# Side-chain swaps in a minibinder against a Salinibacter helix-turn-helix regulator

The binder covered a largely nonpolar helical face near the C-terminus of a helix-turn-helix transcriptional regulator from Salinibacter, together with the charged loop preceding it. All structures and outcomes described here were computed, and remain predictions untested by experiment.

Target sequence: MSLDRFGENVRRERKNQGYSQADLAEKVDISRTYLSQIEQGRAQNLSLRLAQRLSTVLGIKSPYQEGDEDEEKDEEDIPQSLREFAEEDGLPPEDVRMLAGIEYRGERPQDPQQWRILYNVIKTASESSNTS

Starting binder, 67 residues: SPEEEIDLLFEEIFDALRDYLPSPSQRKRFFKLKDRLKATYVDNEESLEELNKEINEGIKEIIKENQ

Backbone model:
Amino acid sequence: MSLDRFGENVRRERKNQGYSQADLAEKVDISRTYLSQIEQGRAQNLSLRLAQRLSTVLGIKSPYQEGDEDEEKDEEDIPQSLREFAEEDGLPPEDVRMLAGIEYRGERPQDPQQWRILYNVIKTASESSNTS
Amino acid sequence: SPEEEIDLLFEEIFDALRDYLPSPSQRKRFFKLKDRLKATYVDNEESLEELNKEINEGIKEIIKENQ
């Protein structure tokens, strides 16, 4: 199922169940802005976990639960843009896993530059907290 | 929209920095920082590099608030 089709199903069923975008976003612990992008089919890096939560809350079919992918449950979901950033900047594997493991309430970064911004901010925060 | 993209960027940053901003005061300052930098970014047509620098400077100040 395409993400465009899933987004249409989310919007249709959300309205059918009487939820505003803000209501549903709070229910699944994401921002209203991100939910709007999901409904428009623009959330290209939609996580498996979030898609499952939306599908469960609304009682609709998940775009990733087609049952045919061997890697849908236990494989680490590392976006290509993160792989590209990590290769360009030489990130340690633990930092790649840290970035991929963050539970984003919004959309995940879509390109290496966005990942670089996020990584820089995390490093700044870590340094500022540990400065002695 | 540019505004929407900045909103999402800051949500990503907040999610990543959740453990570094434990107090409600720090969280409020983070979202005020977002509003200020979003306005500046749009009005001045700043590059993402300039925005990232301003974000890092603001985060340093917020984290140091308690220490």

At the start, binder helices 1 and 3 lay along the target helix bearing I117, V121, T124 and A125. Helix 1 also reached the target loop around Y104 and R105, and a separate patch at target S31 and T33. Every swap was made in the binder, and each step was compared with the baseline, the best design up to that point.

## E11S + N56S

The first step, E11S + N56S, ranked worse than the start. Binder E11 had hydrogen-bonded to target S31, whereas serine found no lasting partner. Binder S56 still touched target T124 but lacked the asparagine's hydrogen bond to it and its contact with V121. Either shortening could have been responsible.

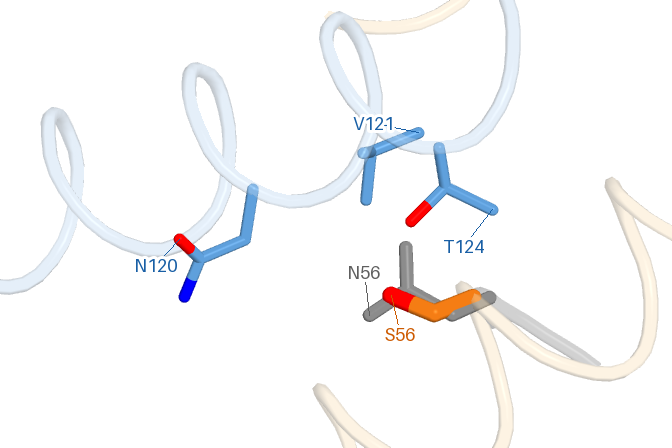
N56S, with the old side chain in gray, the new one in orange, and target N120, V121 and T124 in blue. In every panel, a dashed line is a polar contact in that particular model; the discussion ignores those that don't recur across predictions.

## I13V + N52D + N56S

Combining I13V + N52D + N56S gave a predicted loss. Binder D52 added a hydrogen bond to target N120, but the smaller V13 and S56 only grazed the surface around target V121, and binder K60 left target T124. Looser packing may have outweighed the new bond.

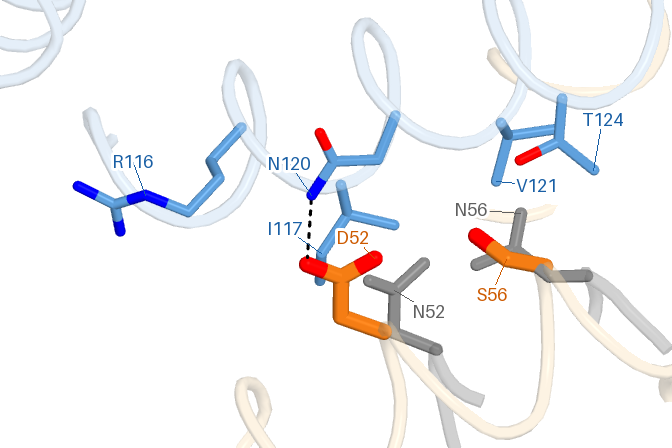
N52D + N56S beside target I117, N120, V121 and T124.

## N52I

N52I alone was expected to reduce affinity greatly. The asparagine had rested against target I117, and with isoleucine the binder could no longer be placed reliably. Although a nonpolar neighbour might seem to suit I117, a side chain branched close to the backbone may have fitted poorly here.

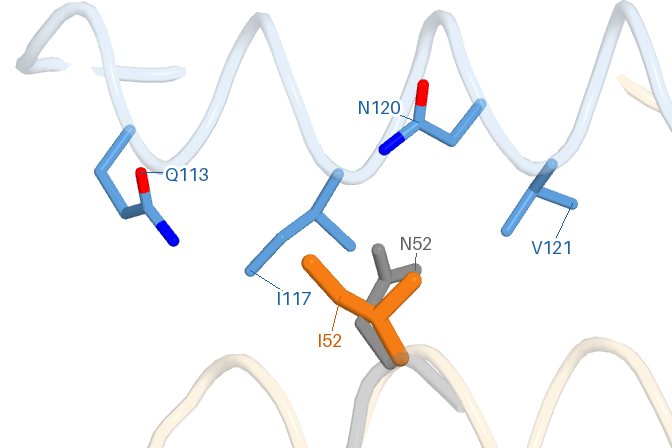
N52I, overlaid on the earlier design's pose, near target Q113, I117, N120 and V121.

## R18T + Y20M + N56V

R18T + Y20M + N56V ranked far worse, leaving the binding arrangement uncertain. In the baseline, binder R18 had only brushed target E103, but Y20 had covered target A125, S126 and S129, and N56 had hydrogen-bonded to target T124. Methionine lacks the broad ring and valine cannot form that bond, so both were plausible causes.

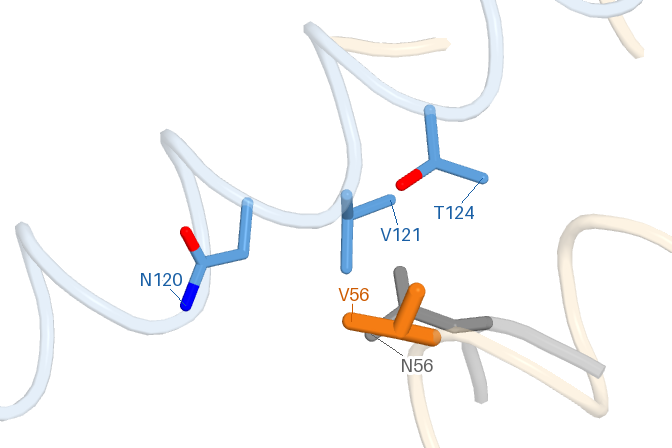
N56V beside target N120, V121 and T124.

## L9I + N52D

A large predicted loss followed L9I + N52D. Both original residues had contacted target I117, and no dependable complex emerged once they were replaced. Since D52 had been compatible with a defined interface in an earlier step, suspicion fell on the altered branching at position 9, or on the combination.

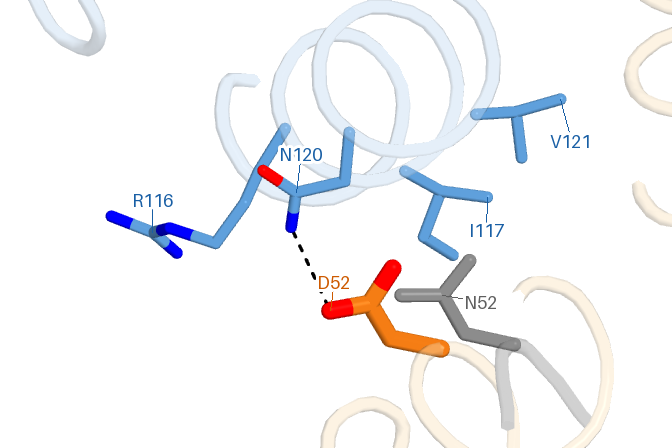
N52D near target R116, I117, N120 and V121.

## I13E + L17W

I13E + L17W was predicted to diminish binding sharply. Binder I13 had met target V121, while L17 had sat against target V121, I122 and A125. The variant's position was unresolved, but a charge and a bulky ring were probably both hard to accommodate on this close-fitting nonpolar patch.

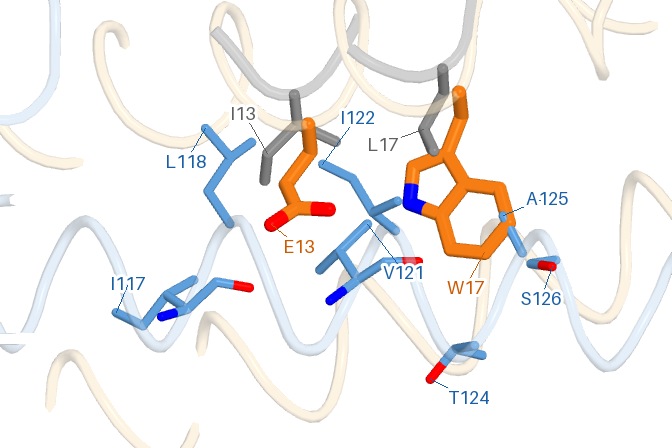
I13E + L17W, overlaid on the earlier design's pose, with target L118, V121, I122 and A125.

## L8I + A16I + L17I

The triple swap L8I + A16I + L17I ranked worse. Binder I16 reached target I102, but position 8 lost target T33 and position 17 lost target I122. Binder E12 also left target P109, and D15 lost its hydrogen bond to the backbone of target R105. Extra bulk at position 16 may have displaced helix 1 from the loop, although that swap was not isolated.

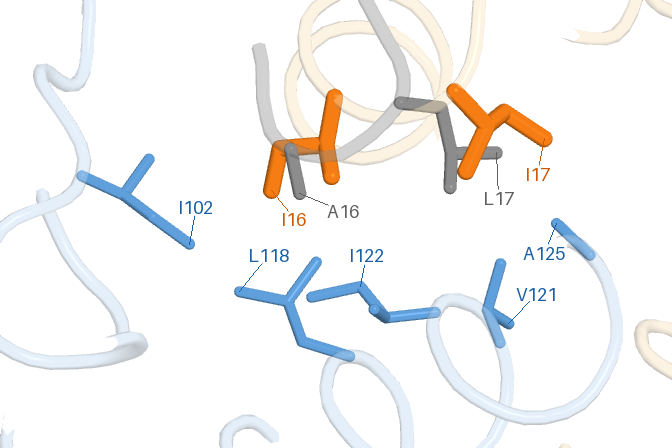
A16I + L17I against target I102, L118, V121, I122 and A125.

## E12D + R18A + I55Q

E12D + R18A + I55Q brought a large predicted loss, with no trustworthy placement of the binder. Binder E12 had extended along target Y104, E107 and P109, and I55 had contacted target V121, while R18 made little contact. Shorter reach at the loop or a polar amide beside V121 could have explained the result.

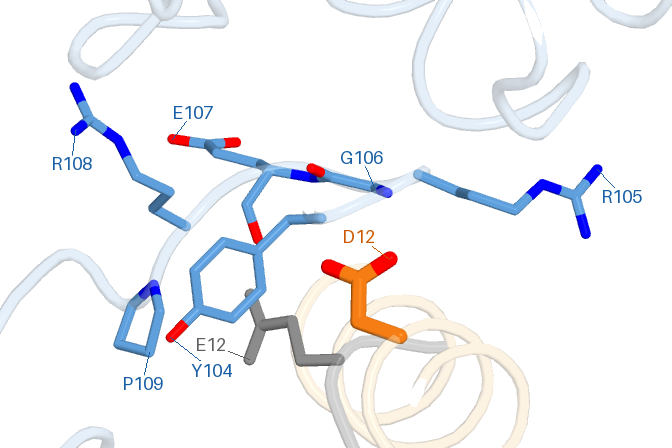
E12D, overlaid on the earlier design's pose, beside the target loop from Y104 to P109.

## L8R + E12R

L8R + E12R was expected to reduce affinity severely. Binder L8 had touched target T33 and E12 had lain along the loop, but the arginines' contacts could not be established. Repulsion from target R105 and R108 was one possible reason.

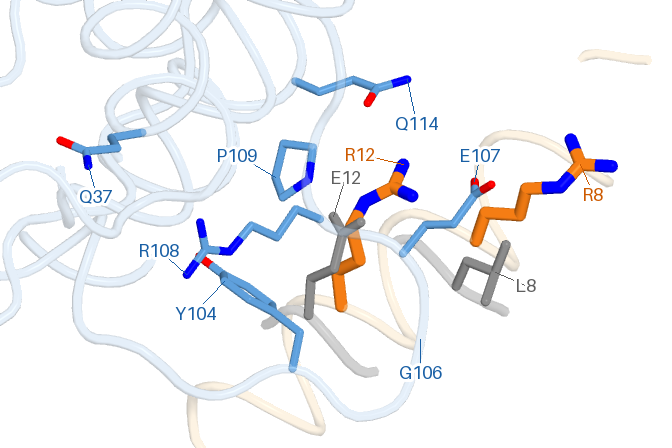
L8R + E12R near target Y104, E107, R108, P109 and Q114.

## E12L

The single swap E12L ranked better and became the baseline. Leucine kept the contacts with target Y104 and P109 and exchanged E107 for R108. Elsewhere, binder F14 gained target R105, while binder L48 lost target I117. Leucine probably suited the tyrosine and proline rings better than glutamate had, and it removed a negative charge from beside target E107.

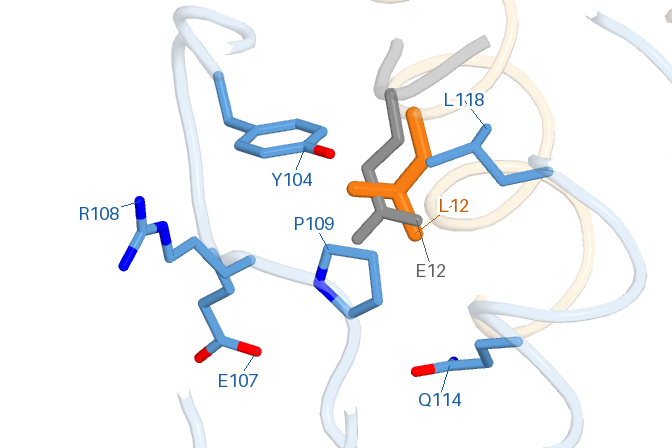
E12L among target Y104, E107, R108 and P109.

## A16G + L17I + K60R

A16G + L17I + K60R was predicted to boost binding, and all three swaps were carried forward. Glycine only skimmed target L118 and I122, where alanine had sat more closely, and binder I13 lost a contact with L118. Binder I17 held target V121 and I122 and added A125, which leucine no longer reached in this baseline. Binder R60, like the lysine, lay against target T124.

Because L17I had also appeared in a predicted loss alongside A16I, its value may have depended on its neighbours. Glycine usually destabilizes a helix, but here it may have left room for I17 to settle.

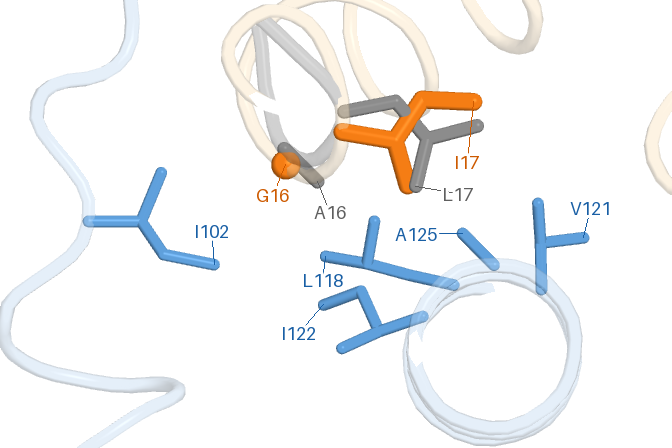
A16G + L17I, with the old binder overlaid on the new pose, near target I102, L118, V121, I122 and A125.

## F14Q + N56L + R60Y

F14Q + N56L + R60Y produced a predicted loss. Binder Q14 gave up the ring's contact with target R105. L56 touched target N120 and V121 but lost the hydrogen bond to T124, while position 60 shifted from T124 to target S128. Binder I59 also lost target A125, suggesting a poorer fit at both loop and helix.

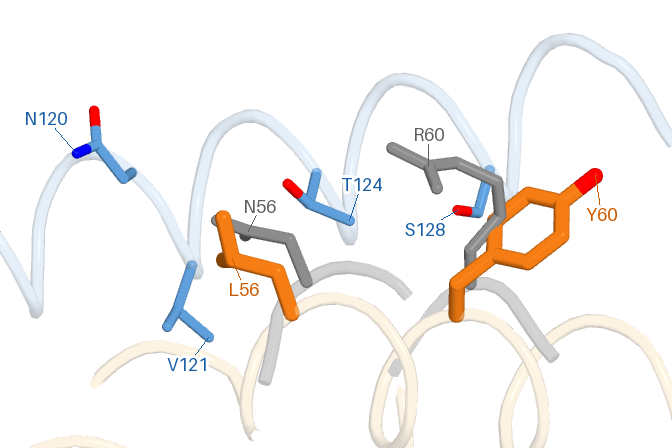
N56L + R60Y beside target N120, V121, T124 and S128.

## L12V + I59R

With L12V + I59R, the design ranked far worse and had no credible docked position. Valine may have been too short to span target Y104, R108 and P109 as leucine had. Arginine, meanwhile, introduced a long, charged side chain where binder I59 had met the small, nonpolar target A125.

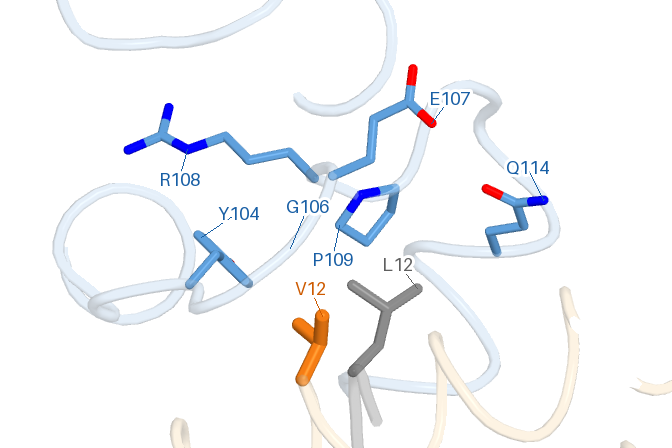
L12V near target Y104, E107, R108 and P109.

## K32D

K32D left the ranking essentially unchanged and was not retained. Neither side chain at this helix 2 position made a persistent contact with the target, which probably explained why reversing the charge mattered so little.

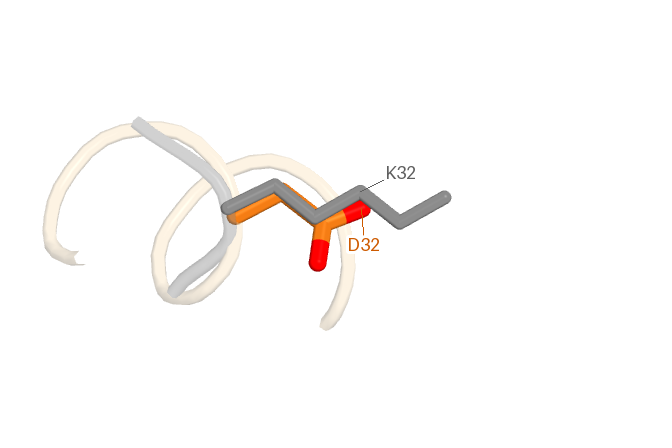
K32D, with no target residue near enough to be drawn.

## L8F + F14Y

L8F + F14Y was expected to enhance affinity, and the pair entered the baseline. Binder L8 had by then no regular partner, whereas phenylalanine reached target E107, Q110 and Q114. Binder Y14 preserved the aromatic contact with target R105. The added surface at position 8 offered a likely explanation, though the two contributions were not separated.

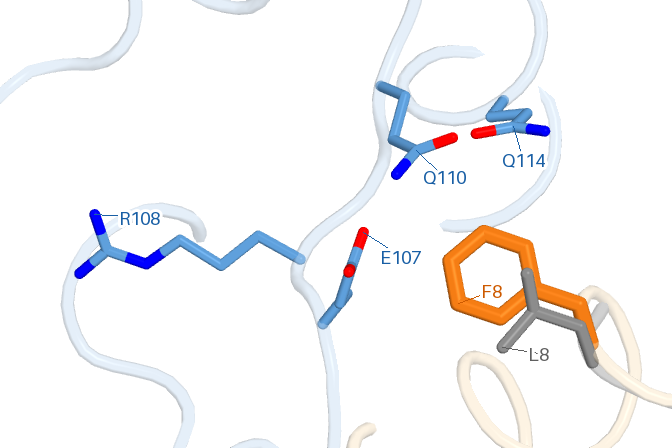
L8F, with the old binder overlaid on the new pose, beside target E107, R108, Q110 and Q114.

## E11S + N56S on the later baseline

Repeating E11S + N56S made no appreciable difference to predicted binding, and the baseline was kept. Position 56 again lost target V121 and the hydrogen bond to T124, while binder L48 regained target I117. This time binder E11 had merely grazed target R105, with no bond to S31 to lose, which may explain why the pair cost less than in the first step.

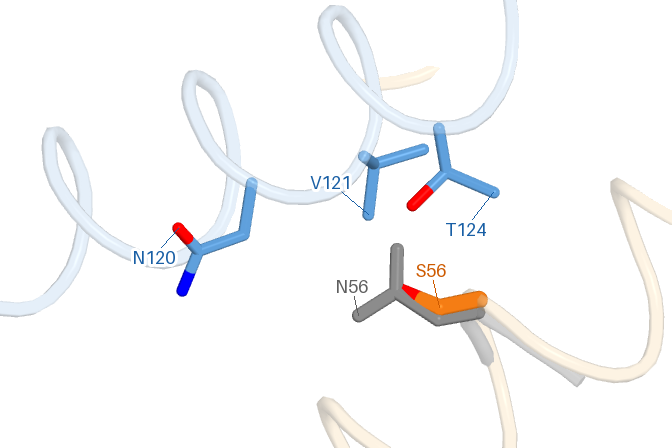
N56S near target N120, V121 and T124.

## The resulting design and the target's preferences

The best design carried L8F + E12L + F14Y + A16G + L17I + K60R. It ranked far better than the start, and its interface was predicted with confidence.

Final sequence: SPEEEIDFLFELIYDGIRDYLPSPSQRKRFFKLKDRLKATYVDNEESLEELNKEINEGIREIIKENQ

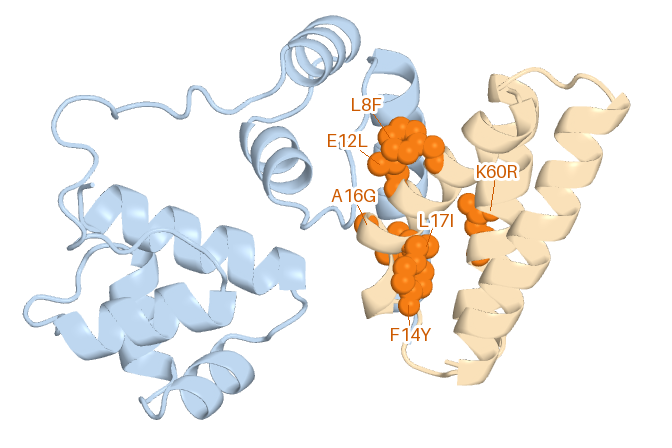
The final complex, with the target in pale blue, the binder in pale orange and the side chains that differ from the start as orange spheres.

Along the target helix, the predictions favored nonpolar binder residues: L9 at target I117, I13 and I55 at V121, and I17, I59 and I63 around A125, with the ring of Y20 alongside. Two binder asparagines completed this face, N52 beside target I117 and N56 hydrogen-bonded to T124, although that bond appeared dispensable in one background. Binder R60 also lay against T124, and small residues seemed preferable at binder position 16.

At the target loop, the predictions favored leucine at binder position 12, the only gain traced to a single swap, and aromatic rings at 8 and 14. Binder D15 supplied an acidic partner for target R105, forming a salt bridge and a hydrogen bond to its backbone, although binder R18 remained close to the same positive charge.

The predictions most clearly disfavored isoleucine at binder position 52. Less certainly, because the swaps came in groups, they argued against charged or polar residues at 13, 55 and 59, added bulk at 16 and 17, shorter or positive side chains at 12, and removal of the ring at 20.